Engineer: The target is a phospholipase from an FCB group bacterium, possibly just one domain of it: MTECSIRVNKTARYFVLGEVTGQINQVWFVCHGYGQLASHFLKHFSKLNDGTRLIVAPEGLSRFYLSGTSGKIGASWMTSEDRLNEISDYIGYLNAIYNEIFSTVQRDSAEVFLLGFSQGTATASRWFNNGKIEIDDLILWGGHLPPEINLENPMYRKAKLSLVYGTGDEYLKPAYYSMDEMRLQAHQIQYQVISFEGGHWIKPDVLIKLSTTEMAKELK

The starting design is a 67-residue minibinder: SEKEKKLKAFKAIYELVEEIIKENPDVQSEEVERLFKEFKEAIENRDPKKAFEAAEKLFYLMEKYID

Here is the predicted structure of the unmutated complex.
Amino acid sequence: MTECSIRVNKTARYFVLGEVTGQINQVWFVCHGYGQLASHFLKHFSKLNDGTRLIVAPEGLSRFYLSGTSGKIGASWMTSEDRLNEISDYIGYLNAIYNEIFSTVQRDSAEVFLLGFSQGTATASRWFNNGKIEIDDLILWGGHLPPEINLENPMYRKAKLSLVYGTGDEYLKPAYYSMDEMRLQAHQIQYQVISFEGGHWIKPDVLIKLSTTEMAKELK
Amino acid sequence: SEKEKKLKAFKAIYELVEEIIKENPDVQSEEVERLFKEFKEAIENRDPKKAFEAAEKLFYLMEKYID
């Protein structure tokens, strides 16, 4: 048996909160978790939509019924099956969205945020590391760094990195969290940790804090 | 102490690696077996630097089960 691969065209969707105007000074790319839809995920960012921000929610390339063959639908960035091709495909897709957005927004006029939630933390990390894009703030929320990420990449010394966790998060094993911090420290990467009372979800008041240009007081 | 905090974290990481290997026997190799042994020994010898080096390599070799 011979495994073969072929590239095909795919219509992929993304959602945008806000309008492109001369008042935009922040652009957010927000990557949802496993089994979520981008339109639903985007609702957590509604308080950021104040006329100065554009919030872009790409959707994972694989949509499926969460149970059986009907009912609630979610999306995924990848699975372990054919994982390298799926990673390559979503990086190319995310690059295309980035280029589309910055065809109408001047890159130098905006601070650019990349947020990944849950499964989306790996997606965001891989795109940040391999997408040849310019990100000012990387936010990894309720997830962990992929083991294969090259932390010697100089981009990790240029962007502000935030690790965000709910204190009651049932999905994030402490071992993964500890390993991430040790890896970042071993590679001399500056980062902050922000924790909040809550579980495995986006908390809007924490998003508001992350959206400011001021550095949080010392958490290293 | 910071050393004690790291060693406690490495014990938790060791248990995670052990669980992944147990649940996914196809990850076993001579290299994984050697690194897992080195990881255990580094924790027992209270050597956080060697413990991290072994753990990082194990995580890389097990990447598809960690993602």

How does it sit?

Analyst: Its first and third helices lie against a target helix, with binder I13, L16, F52, A55 and F59 covering a patch formed by target A175, Y176, M179 and M182. Around the edge, binder E19 pairs with target K173, while binder E63 and D67 pair with target R83. All structures and effects here are computed, from comparisons of predicted interfaces, rather than measured.

Engineer: With that as the template, would F52Y+E56F leave the binder binding any differently?

Analyst: Yes, it is predicted to bind more weakly. Binder Y52 keeps the phenylalanine's contacts with target M179, M182, R183 and A186. Position 56 trades a hydrogen bond to target H187 for packing against M179 and R183. That trade may be the cost, but this round cannot separate the mutations.

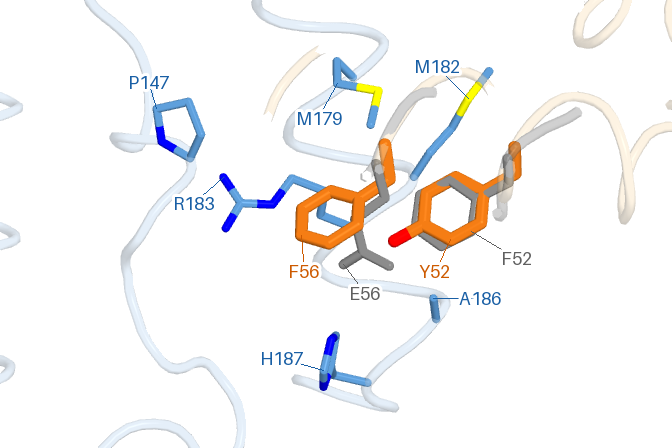
F52Y+E56F near target M179, M182, R183 and H187, with old side chains gray, new ones orange and target residues blue. In every panel, a dashed line is a polar contact in that particular model; the text goes by what most predictions agree on, which may be fewer bonds.

Engineer: Is K64L expected to keep, gain or lose binding?

Analyst: It is likely to lose binding. Leucine rests against target R83 just as the binder's lysine does, so the contacts don't explain the decline.

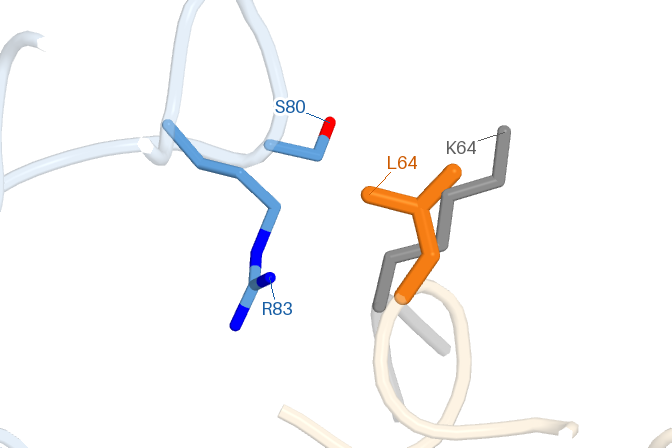
K64L beside target S80 and R83.

Engineer: If we introduce K6M+K64Y, should we expect an improvement?

Analyst: No, expect a large decline. Binder K6 packs against target M182, whereas methionine only grazes it, and Y64 still lies against target R83. Either mutation could be responsible, though both leucine and tyrosine at 64 now appear in weaker predictions.

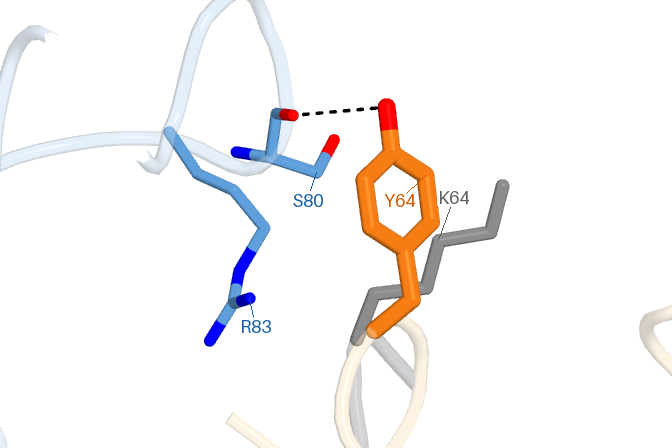
K64Y beside target S80 and R83.

Engineer: Would F52W+A55M change how strongly it binds?

Analyst: Yes, modelled binding is far weaker. Both positions lose target M179, and M55 finds no stable partner. Binder K6, I13 and F59 also let go of target M182, A175 and Y176, respectively. The added bulk probably disturbs the fit of both helices, though neither mutation can be singled out.

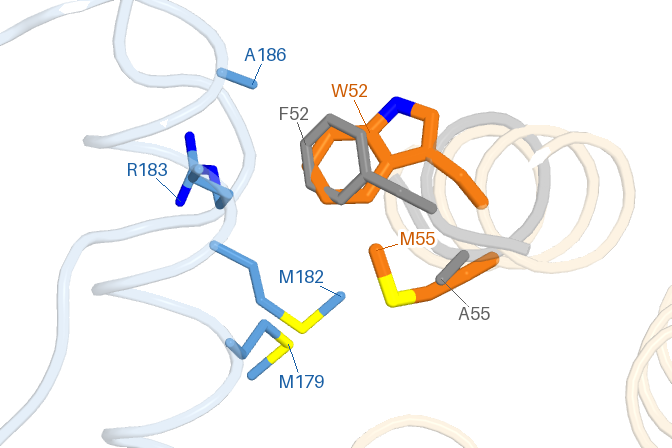
F52W+A55M with target M179, M182, R183 and A186.

Engineer: Does F10M keep, gain or lose binding?

Analyst: It is likely to keep it. Methionine takes over the ring's packing on target M182, suggesting that this spot needs no aromatic group. Binder K6 slips off M182 and E56 gains target M179. The template stays unchanged.

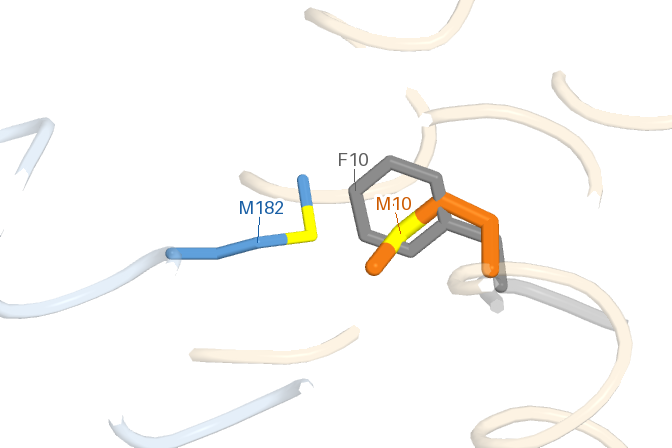
F10M next to target M182.

Engineer: Should we expect I20Y to improve the binder?

Analyst: No, expect a steep drop. Binder I20 only brushes target Y176, and tyrosine makes no lasting target contact. Binder L16 gains target K173, but E19 loses its salt bridge there and I66 leaves target P147. I infer that the larger ring shifts its neighbours.

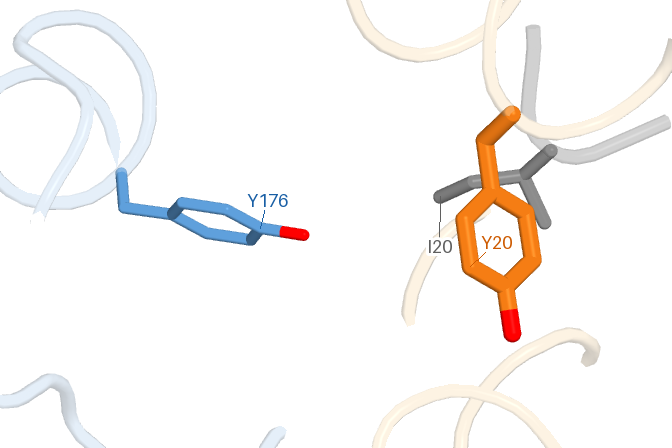
I20Y near target Y176.

Engineer: Would F59V make any difference to binding?

Analyst: Yes, predicted binding is much weaker. Binder F59 spans target P147, Y176 and M179, while valine reaches only P147. Binder K6 also loses target M182, and new contacts from A12 and E56 don't compensate. Valine is hydrophobic too, but seems too short to fill this space.

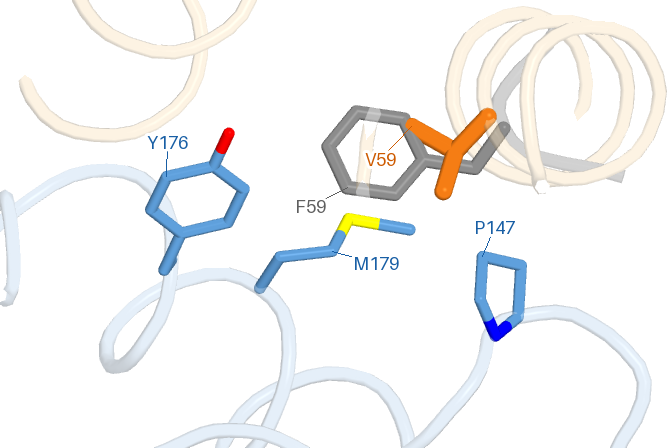
F59V among target P147, Y176 and M179.

Engineer: Is E56F alone expected to keep, gain or lose binding?

Analyst: It is likely to lose a great deal. The ring again lies against target M179 and R183, replacing the hydrogen bond to H187. This polar edge may suit glutamate better than a bulky hydrophobic group, and the mutation could account for the first round's decline.

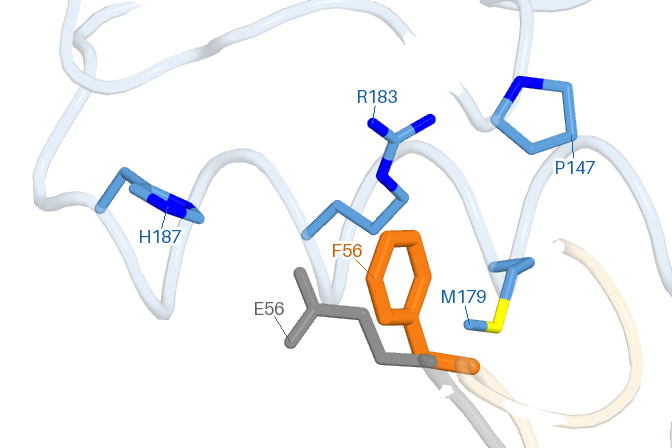
E56F with target M179, R183 and H187.

Engineer: If we introduce A55E+I66E, should the binder improve?

Analyst: No, expect a severe decline, with no reliable placement on the target. In the template, binder A55 touches target M179, and I66 packs on P147 and Y176 while its backbone hydrogen-bonds to H144. Burying charge against such surfaces is usually costly, but the new contacts are unknown and either mutation could be to blame.

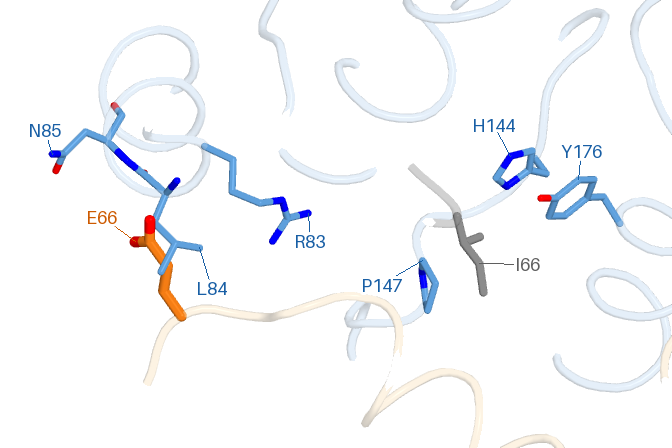
I66E, with the variant laid onto the template's pose, near target H144, P147 and Y176.

Engineer: Would K64H bind any differently from the template?

Analyst: Yes, more weakly in the prediction. Histidine retains target R83 and adds S80, so an extra contact is no guarantee of a gain. Lysine's flexibility or its liking for water may matter, but the contacts leave that open.

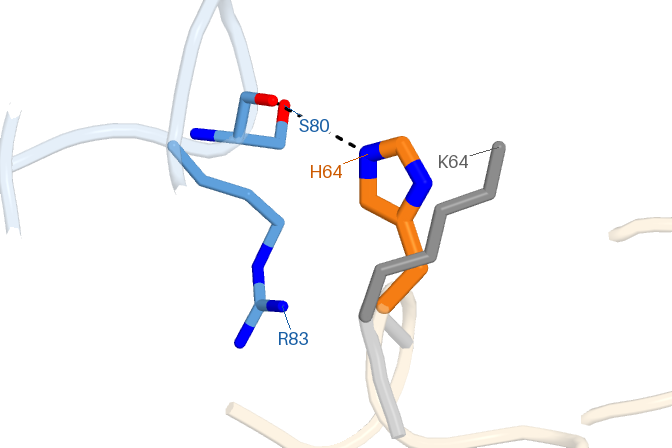
K64H beside target S80 and R83.

Engineer: Does I66Q keep, gain or lose binding?

Analyst: It is likely to keep it. Glutamine gives up target P147 but retains Y176 and the hydrogen bond to H144, which comes from the binder's backbone. A neutral polar side chain appears acceptable here, though the template keeps isoleucine.

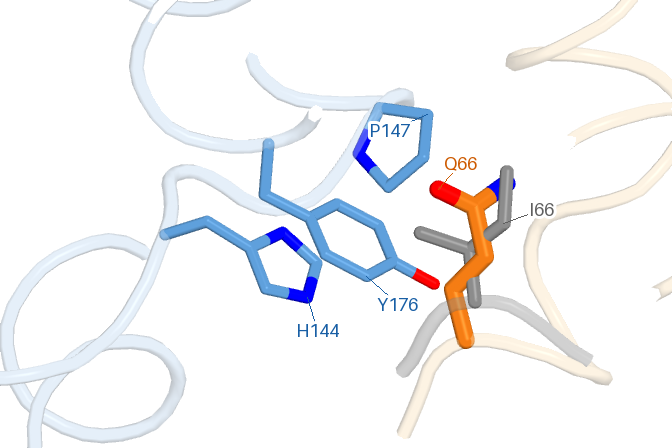
I66Q with target H144, P147 and Y176.

Engineer: Should we expect an improvement from F52Y alone?

Analyst: No, expect no meaningful change, so the template retains F52. Tyrosine covers the same target residues, M179, M182, R183 and A186, and its hydroxyl seems to be tolerated. That points further to E56F as the liability in the first round.

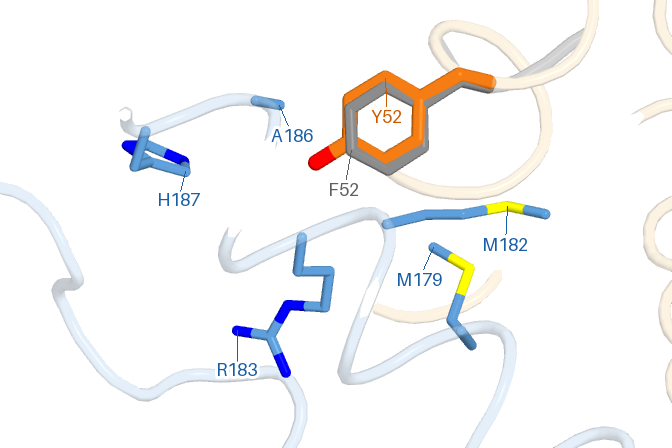
F52Y against target M179, M182, R183 and A186.

Engineer: Would F10L+A12M alter binding?

Analyst: Yes, it is predicted to bind more strongly, and this becomes the template. Binder L10 holds on to target M182. Where A12 hardly reaches target A175, methionine extends to P174, and binder E56 also picks up target M179. Wider hydrophobic coverage is a plausible reason, but neither mutation can take the credit alone.

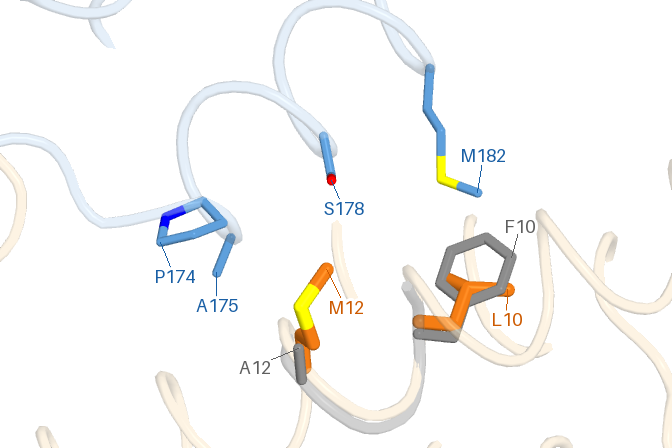
F10L+A12M with target P174, A175 and M182.

Engineer: On that template, is E63R expected to keep, gain or lose binding?

Analyst: It is likely to gain binding, and it is carried forward. Binder E63 forms a salt bridge with target R83 but sits near the negative E148. Arginine keeps the packing on target P147, gives up the bridge and puts its own positive charge near R83. Relieving repulsion from E148 may outweigh that, although the contacts alone would not suggest a gain.

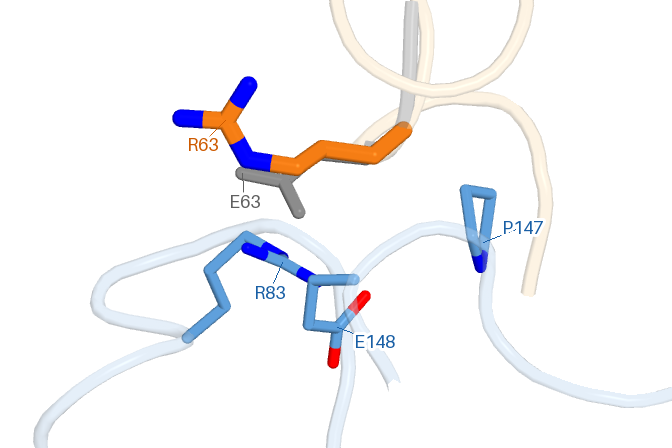
E63R among target R83, P147 and E148.

Engineer: If we add L16Y+D67P, should we expect an improvement?

Analyst: No, expect a decline. Binder Y16 keeps leucine's contacts with target A175 and Y176, adding K173 and a hydrogen bond to Y176. Binder D67 by now only skims the target, whereas proline makes a backbone hydrogen bond to H144, and E56 gains a salt bridge with target R183. However, binder E19 loses its bridge to K173 and F59 loses Y176. Those losses may outweigh the additions, but the mutations' shares are unknown.

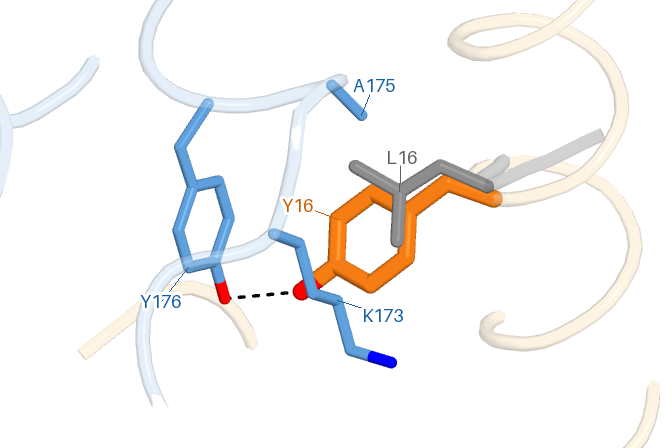
L16Y with target K173, A175 and Y176.

Engineer: Would A9E+M12G bind any differently?

Analyst: No, predicted binding is essentially the same, so the template stands. Binder E9 packs on target S178 and M182, which alanine scarcely reaches, and I13 gains M182 as K6 loses it. Glycine abandons most of M12's contact with target P174 and A175. The effects may cancel, or M12 may contribute little.

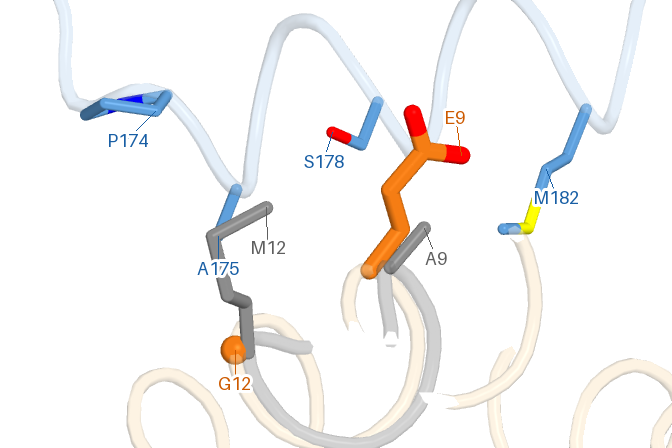
A9E+M12G with target P174, A175, S178 and M182.

Engineer: Does E19Q keep, gain or lose binding?

Analyst: It is likely to keep it, and the template retains E19. Neutral glutamine reduces the salt bridge with target K173 to a glancing touch. The bridge apparently adds little, perhaps because water competes for it, so its loss is unlikely to explain the I20Y or L16Y+D67P declines by itself.

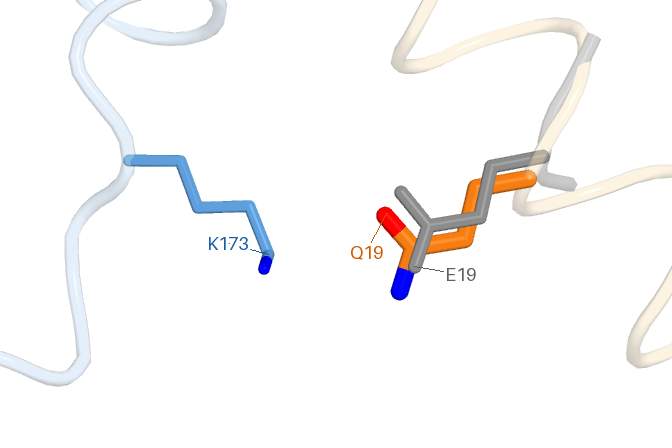
E19Q next to target K173.

Engineer: Which design comes out best overall?

Analyst: The one carrying F10L+A12M+E63R, which has a confidently modelled interface and is predicted to bind far better than the start: SEKEKKLKALKMIYELVEEIIKENPDVQSEEVERLFKEFKEAIENRDPKKAFEAAEKLFYLMRKYID

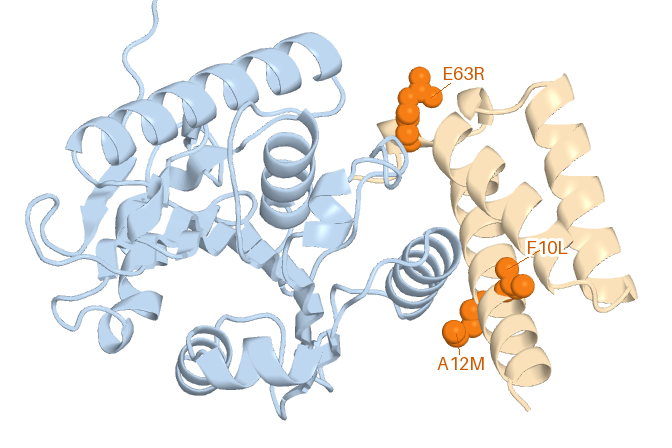
The final complex, with the target pale blue, the binder pale orange and side chains that differ from the start as orange spheres.

Engineer: What does this target want from a binder?

Analyst: The predictions favor a close hydrophobic fit over target P147, A175, Y176, M179 and M182. On the binder, that means a large ring at 59, phenylalanine or tyrosine at 52, and aliphatic side chains at 13 and 16, with alanine at 55 in the best design. Leucine at 10 and methionine at 12 help as a pair. At the edge, the predictions favor arginine over glutamate at 63, lysine at 64 and glutamate over phenylalanine at 56, even though the final design lacks the hydrogen bond to target H187. Binder positions 19 and 66 tolerate glutamine.

They argue against shrinking binder F59, placing tyrosine at 20, enlarging 52 and 55 together, or putting acids at both 55 and 66. Preserving the central packing appears to matter more than collecting contacts around it.